A leucine on the loop at the end of the target's chain offers a hydrophobic foothold in a site otherwise dominated by arginine-rich helices. The target is the small ribosomal subunit protein bS20 from Clostridia, and the binder is a helical miniprotein of 93 residues.

Target sequence: MPNIKSSIKRVRSSKAKADANKSRRSELRTIVKKAIVAKEQGLPEADELARVAQAKIDRAVSDGLIAKNTAARRKSRIARVETLDA

Starting binder: MDEELEELLRLLEELERQVKKAKRVSDKTADYYSMRTSKIRDEVERIARRRIRALRARGDTPENRRKIEETKEFGERQLRMGEEIELRLMELE

The predicted pose of the binder on its target:
């Protein structure tokens, strides 16, 4: 009774998974970089960008894109980053 | 003071070389490099802030302002190198 849609989802090819992971990594890289830069520069959007980046990191761990400990360090960095000078 | 930051730069450059040679890395290897990079970044921040604070305490002179700016620029360069290493690792996983 499994329809074709259900079977394709469960037996995804290595190429399809690799393509999706590449897209997800590129998106994650962009949003993390934007958040860190915004916090370094003290931009008004910094807090929002940081929250978006942290949510994306959490999802990336759940999807197996990055290691759990790596994600924890990236989230901590995003939360703590500020200018070196006042 | 610059010696501590210079040594941290050498460590980051070695990590960057290792990561740039990799075509892909396991989650465990990525975690190892990320941990190493994160620890170095924390040290760079601590040392740079300490140096800037000490220079300000010596007085607001053009020489001290120049040294503060040099320390900021050197520290920021190392922090950005560390961030690029982390972003590269995310691509290689």
């Amino acid at each position: 009774m499994p329809n074709i849609k259900s079977s394709i989802k469960r037996v995804r090819s290595s190429k399809a998974k690799a393509d999706a992971n590449k897209s997800r990594r590129s998106e994650l890289r962009t949003i993390v970089k934007k958040a860190i830069v915004a916090k370094e520069q003290g931009l008004p959007e910094a807090d929002e960008l940081a929250r978006v980046a942290q949510a994306k990191i959490d999802r990336a761990v759940s999807d197996g894109l990055i290691a759990k400990n790596t994600a924890a360090r990236r989230k901590s960095r995003i939360a703590r980053v500020e200018t070196l000078d006042a | 003071m610059d010696e501590e930051l210079e040594e941290l730069l050498r460590l980051l450059e070695e990590l960057e070389r290792q990561v740039k040679k990799a075509k892909r890395v396991s989650d465990k290897t990525a975690d190892y490099y990320s941990m190493r990079t994160s620890k170095i970044r924390d040290e760079v921040e601590r040392i740079a802030r300490r140096r800037i604070r000490a220079l300000r305490a010596r007085g607001d002179t053009p020489e001290n302002r120049r040294k503060i700016e040099e320390t900021k620029e050197f520290g920021e360069r190392q922090l950005r190198m560390g961030e690029e290493i982390e972003l590269r690792l995310m691509e290689l996983e």

All structures and binding effects here are computed predictions, not experimental findings.

That leucine is the target's Leu84, which the binder initially surrounds with Ala48 and Arg49 from helix 2 and Glu76 and Leu79 from helix 3. Acidic side chains on both helices pair with target arginines, while the binder's Leu87 and Met90 lie against the target helix bearing Leu28, Arg29 and Val32. Every mutation is made in the best binder so far, called the working design.

## Design 1: positions 79 and 86

Leu79Gln + Glu86Trp, placed in the starting binder, is predicted to be unfavorable to binding. Originally Leu79 touches target Leu84 and Glu86 rests against target Arg74. The variant cannot be placed reliably, so we can only infer a cost from making a hydrophobic contact polar or putting a bulky ring where an acid meets arginine.

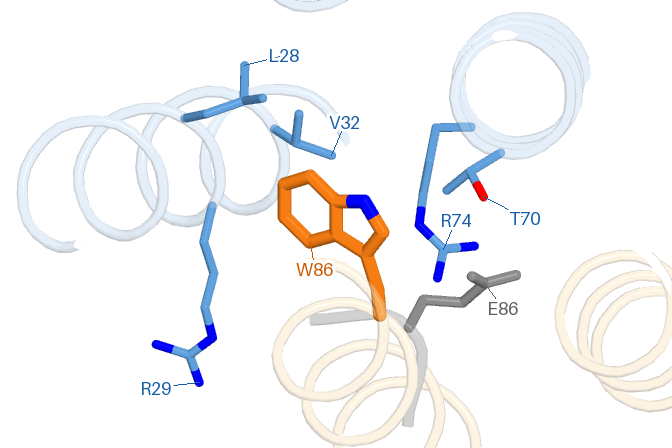
Glu86Trp near target Arg29, Thr70 and Arg74, with the old side chain gray, the new one orange and target residues blue. The close-ups each come from a single predicted structure, whose polar contacts are dashed; the text counts only contacts that most of the models share.

## Design 2: positions 56 and 86

If the binder takes on Arg56Gln + Glu86Ile, its engagement with the target is expected to be severely impaired. The pair removes the charge that bridges to target Asp85 and the acid beside target Arg74. Poorer charge matching is plausible, though there is no dependable structure to check.

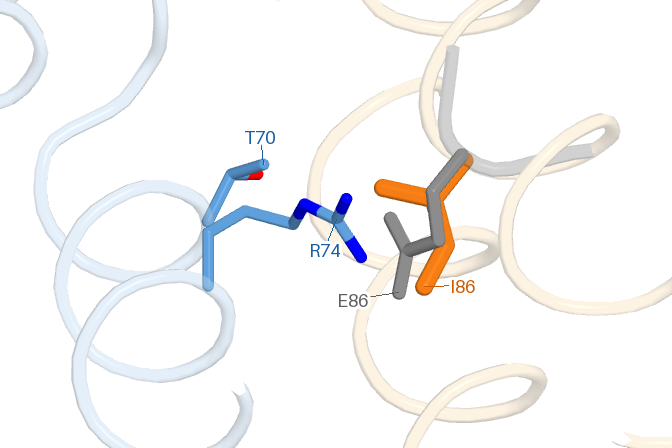
Glu86Ile, overlaid on the earlier pose, beside target Thr70 and Arg74.

## Design 3: positions 49 and 87

Carrying Arg49Asp + Leu87Val, the binder falls far below the working design in predicted binding. Arg49 normally hydrogen-bonds to the backbone of target Thr83 and leans on target Leu84, while Leu87 covers target Arg29, Val32 and Lys33. Both replacements may be too short for these roles, but their placement is uncertain.

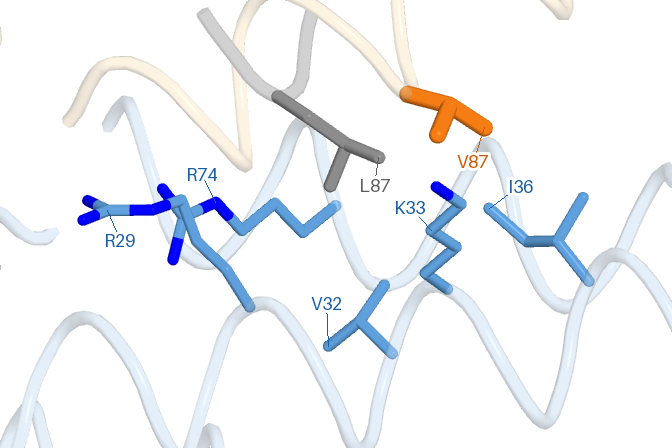
Leu87Val among target Arg29, Val32 and Lys33.

## Design 4: positions 41 and 83

Arg41Ile + Glu83Asp: essentially no change in predicted binding, so neither is kept. Ile41 removes a positive charge near target Arg74 and Arg77 and meets target Arg80. Asp83 retains the salt bridge to target Arg77, loses the one to Arg74 and approaches the target's acidic Glu40. The binder shifts, and gains and losses appear to cancel.

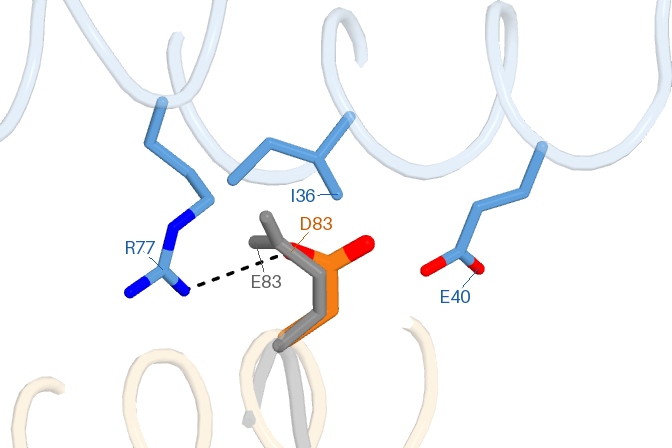
Glu83Asp near target Ile36, Glu40 and Arg77, with the old binder overlaid on the new pose.

## Design 5: positions 27 and 49

In the working design, Asp27Gln + Arg49Glu appears unfavorable to computed binding. Asp27 only grazes target Ala67, whereas Arg49 holds the target's terminal loop. A glutamate side chain cannot donate arginine's hydrogen bond, which may matter, but no trustworthy arrangement of the complex emerges.

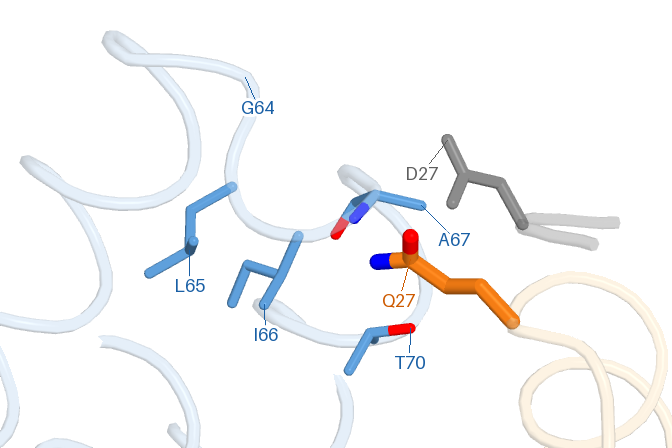
Asp27Gln beside target Ile66, Ala67 and Thr70.

## Design 6: positions 49 and 79

With Arg49Tyr + Leu79Tyr, engagement with the target is expected to weaken. Both original side chains flank target Leu84. Two aromatic rings might crowd that leucine, although the new contacts remain unresolved.

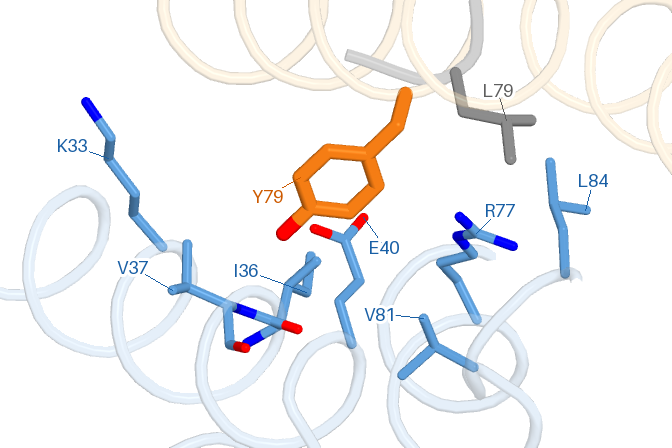
Leu79Tyr, overlaid on the earlier pose, near target Ile36, Arg77 and Leu84.

## Design 7: positions 83 and 93

Carrying Glu83Asp + Glu93Gln, the binder is greatly improved in predicted binding and becomes the working design. The terminal Glu93 hardly reaches the target, but Gln93 rests on target Ile66, hydrogen-bonds to target Thr70 and makes a backbone hydrogen bond with target Arg25. Asp83 keeps its bridge to target Arg77 and gives up target Ile36 and Arg74; that arginine now pairs with the binder's Glu86.

It is tempting to credit Gln93, since Asp83 also appears in the neutral design 4. However, neither mutation is tested alone, so the gain belongs to the pair.

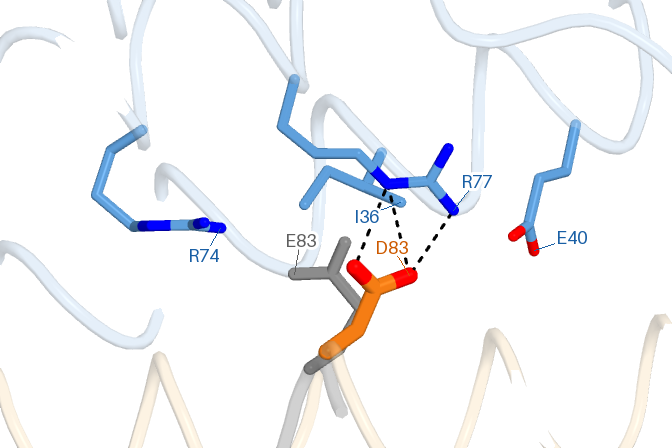
Glu83Asp among target Ile36, Glu40, Arg74 and Arg77.

## Design 8: positions 31 and 52

Asp31Ile + Ile52Asn: a much worse binder, by prediction. In the working design, Asp31 holds target Arg73 through a salt bridge and a backbone hydrogen bond, and Ile52 touches target Leu84. The variant's geometry is uncertain, but both swaps look mismatched, offering hydrocarbon to a charge and an amide to a leucine.

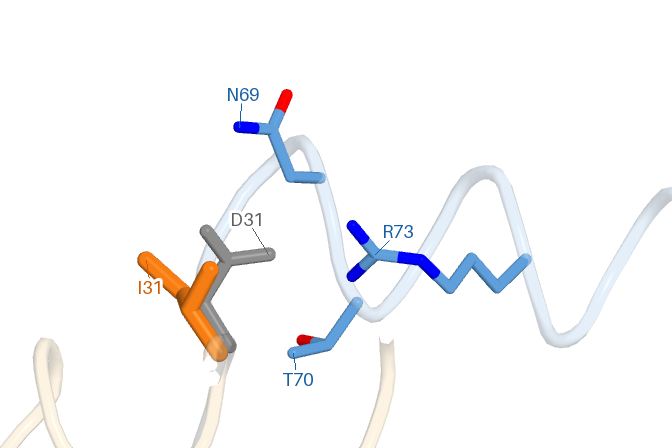
Asp31Ile, overlaid on the earlier pose, beside target Asn69, Thr70 and Arg73.

## Design 9: positions 27 and 52

The predictions suggest that Asp27Leu + Ile52His is unfavorable to binding. Position 27 moves its contact from target Ala67 to Ile66, while His52 lets go of target Leu84 and finds no stable partner. Thinner packing around that leucine may contribute, as may the lost backbone hydrogen bond between binder Asp31 and target Arg73.

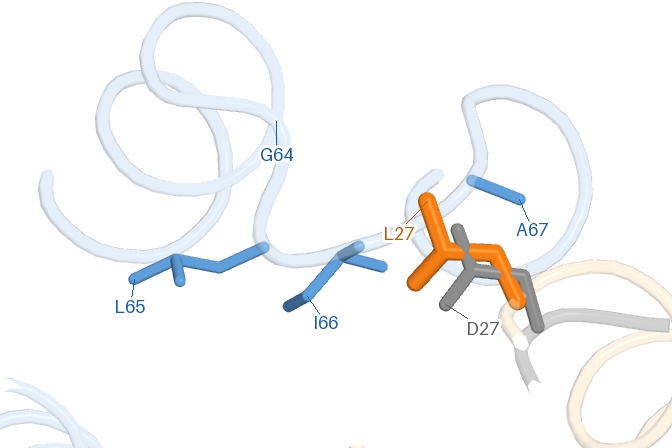
Asp27Leu near target Leu65, Ile66 and Ala67.

## Design 10: positions 91 and 93

If the binder takes on Glu91Ile + Gln93Phe, its modelled engagement is impaired. Both new side chains lie against target Arg25, but Glu91's salt bridge to target Arg29 and Gln93's hydrogen bonds disappear. Nonpolar contact seems a poor exchange for these polar interactions.

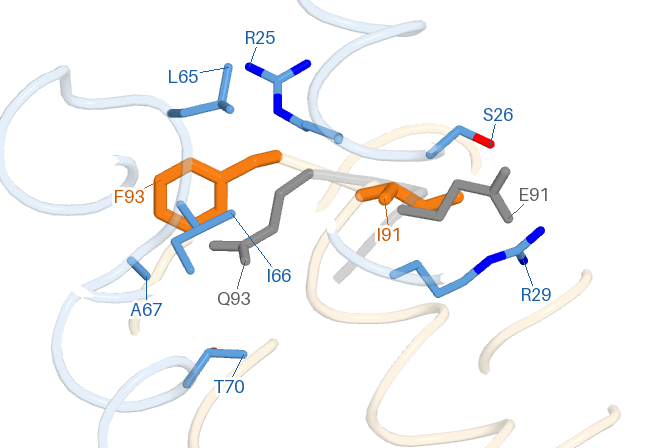
Gln93Phe and Glu91Ile near target Arg25, Arg29, Ala67 and Thr70.

## Design 11: positions 38 and 49

Carrying Ser38Tyr + Arg49Lys, the binder is predicted to bind less well than the working design. Tyr38 makes fuller contact with target Arg73 than serine does and hydrogen-bonds to target Ser76. Lys49 stays on target Leu84 but loses arginine's links to target Glu82 and Thr83, suggesting that positive charge alone does not replace the branched guanidinium group.

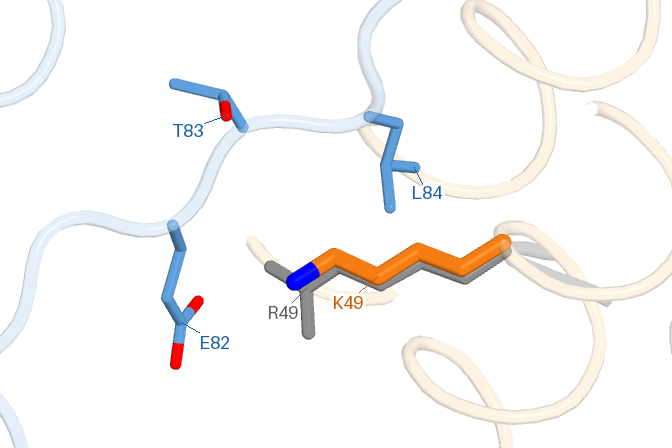
Arg49Lys beside target Glu82, Thr83 and Leu84.

## Design 12: positions 38 and 91

Ser38Gln + Glu91Gln: a weaker predicted binder. Position 38 only brushes target Arg73 before and after. Gln91 keeps glutamate's shape without its charge, and the salt bridge to target Arg29 gives way to a glancing contact. This is a plausible cause, though binder Asp31 also loses its backbone hydrogen bond with target Arg73.

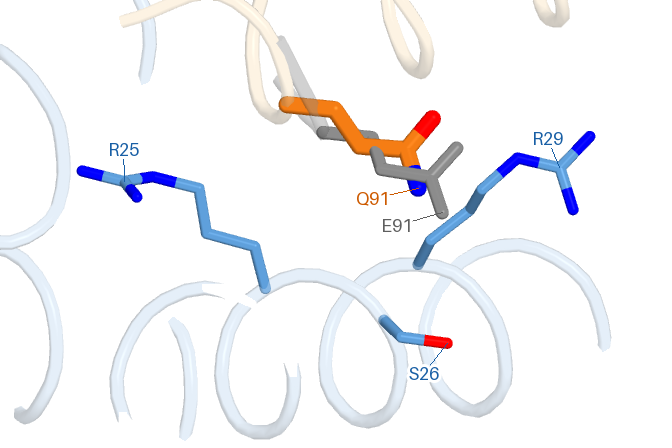
Glu91Gln near target Arg25, Ser26 and Arg29.

## Design 13: positions 31 and 93

Placed in the working design, Asp31Glu + Gln93His is computed to be unfavorable to binding. Glu31 preserves the salt bridge to target Arg73 but not the backbone hydrogen bond. His93 loses glutamine's hold on target Ile66 and Thr70 and merely skims target Arg25 and Ala67. Geometry appears to matter even when polarity is conserved.

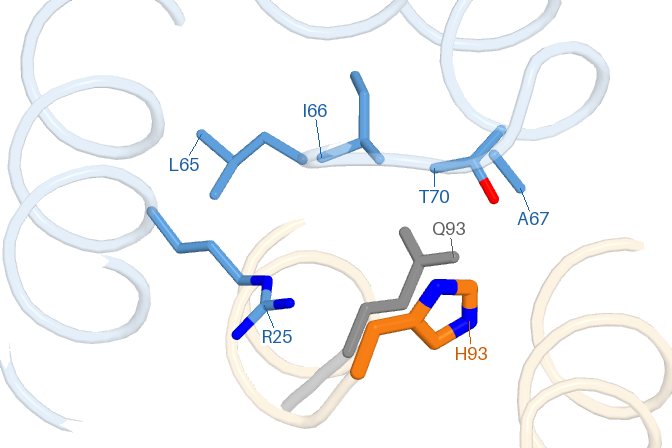
Gln93His near target Arg25, Ile66, Ala67 and Thr70.

## Design 14: positions 31 and 90

With Asp31Thr + Met90Gln, engagement is expected to fall sharply. Threonine removes the charge facing target Arg73, and glutamine puts an amide where Met90 lies among target Leu28, Arg29, Val32 and Ile66. Either could be costly, and the model settles on no reliable complex.

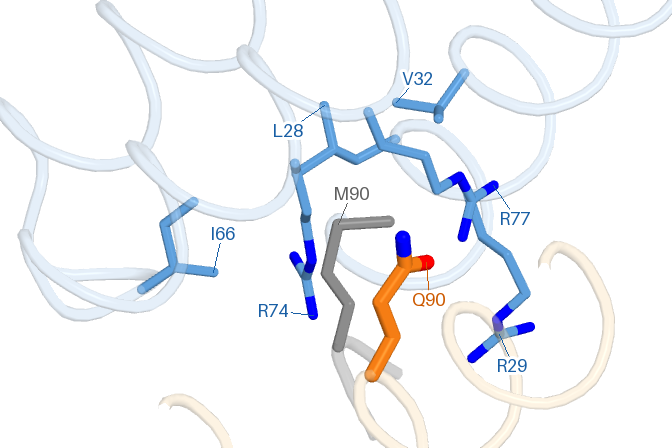
Met90Gln among target Leu28, Arg29, Val32 and Ile66.

## Design 15: positions 37 and 79

Carrying Thr37Val + Leu79Phe, the binder is strongly impaired in predicted binding. Position 37 has no lasting target contact in either form. Phe79 leaves target Leu84 for Arg77, and binder Glu45 loses its interactions with both. The larger ring may disrupt this corner, although an indirect effect of Val37 remains possible.

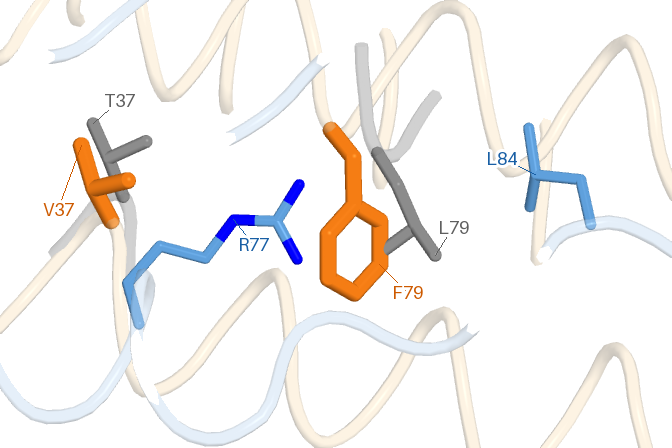
Leu79Phe and Thr37Val, shown with target Arg77 and Leu84.

## Design 16: positions 31 and 83

Asp31Asn + Asp83Gln: a worse binder in the model. Both acids become amides, forfeiting salt bridges to target Arg73 and Arg77. Gln83 turns a like-charge encounter with target Glu40 into a hydrogen bond, but that apparently does not compensate.

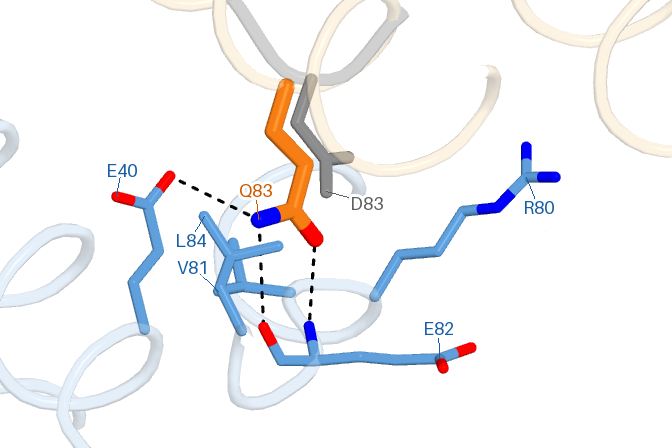
Asp83Gln with target Glu40, Arg80 and Val81, the old binder overlaid on the new pose.

## Design 17: positions 41 and 83

Arg41Glu + Asp83Glu is predicted to be highly unfavorable to binding. Glu41 replaces repulsion with salt bridges to target Arg77 and Arg80, which looks attractive locally. Yet the binder shifts, and its positions 45 and 83 both lose their bridges to target Arg77. Rearrangement may outweigh the new pairs, though the contacts do not fully explain so large a drop.

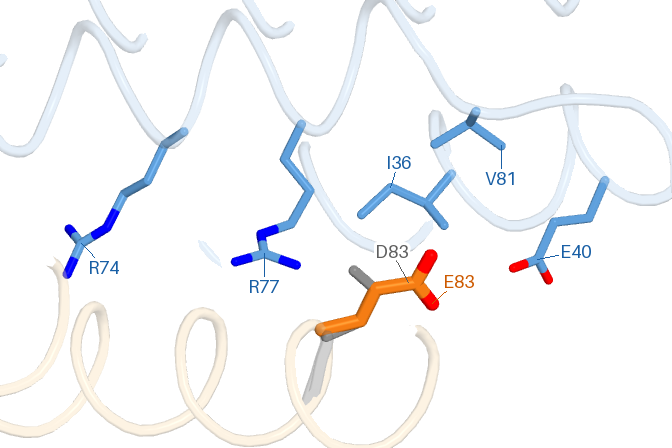
Asp83Glu among target Ile36, Glu40, Arg74 and Arg77.

## Design 18: positions 86 and 90

If the binder takes on Glu86Asp + Met90Ile, its engagement is expected to be greatly enhanced, and both mutations enter the working design. Asp86 maintains the salt bridge to target Arg74 with a shorter side chain. Ile90 keeps target Leu28 and trades methionine's other contacts for target Arg25, while binder Ser34 settles against target Thr70.

Both new residues are less flexible and may lose less freedom on binding. That is an inference about the pair, as the contacts alone hardly account for the size of the gain.

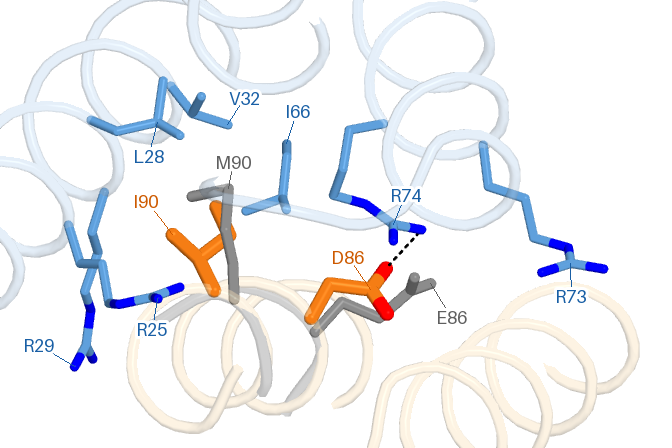
Met90Ile and Glu86Asp near target Arg25, Leu28 and Arg74.

## Design 19: positions 35 and 91

Carrying Met35Ala + Glu91Phe, the binder is weaker in predicted binding than the new working design. Alanine scarcely reaches target Arg73, where methionine makes close contact. Phe91 rests on target Arg25 but cannot form the salt bridge to target Arg29. Either loss could contribute.

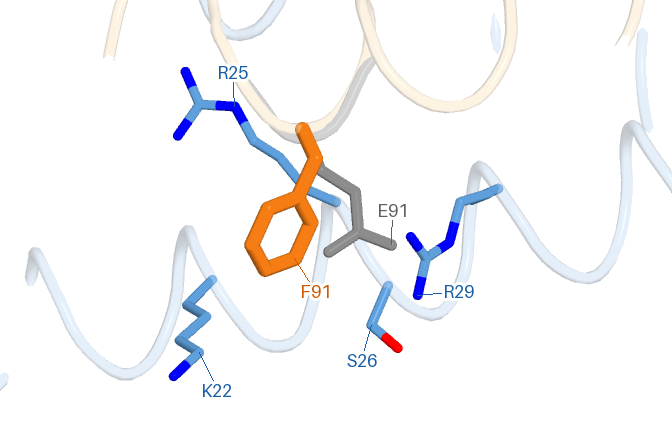
Glu91Phe near target Lys22, Arg25 and Arg29.

## What the predictions favor

The best binder overall is design 18, which carries Glu83Asp + Glu86Asp + Met90Ile + Glu93Gln and is predicted to bind far better than the start.

Final binder: MDEELEELLRLLEELERQVKKAKRVSDKTADYYSMRTSKIRDEVERIARRRIRALRARGDTPENRRKIEETKEFGERQLRMGDEIDLRLIELQ

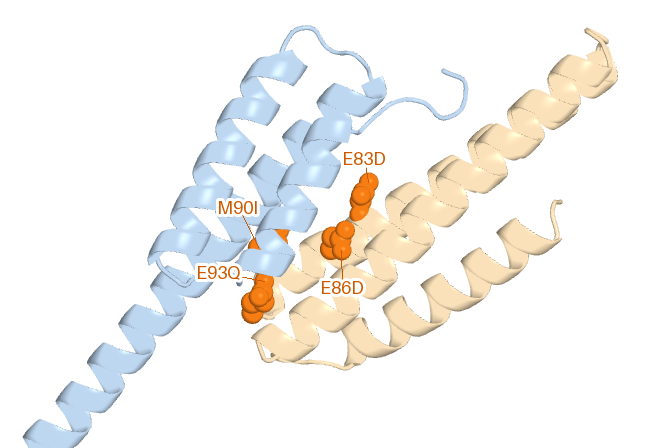
The whole final complex, with the target pale blue, the binder pale orange and side chains that differ from the start as orange spheres.

Because the mutations come in pairs, preferences at single positions are inferences. Along the target's basic helices, the predictions favor acids of suitable length: aspartate at binder positions 31, 83 and 86, facing target Arg73, Arg77 and Arg74 respectively, and glutamate at 91, facing target Arg29. The binder's Glu45 and Glu84 add salt bridges but are never varied.

For packing, they favor aliphatic side chains, with binder Ile52 and Leu79 around target Leu84, and binder Leu87 and Ile90 against target Val32 and Leu28. At the ends of the interface they favor hydrogen bonding, from binder Arg49 to the backbone of target Thr83 and from binder Gln93 to target Thr70.

The predictions argue against neutralizing the interface acids, making the aliphatic contacts polar, or placing aromatic rings at binder positions 79, 91 and 93. They also give little reason to remove every like-charge contact, since designs that relieve one at binder position 41 or 83 lose existing salt bridges and bring no gain in computed binding.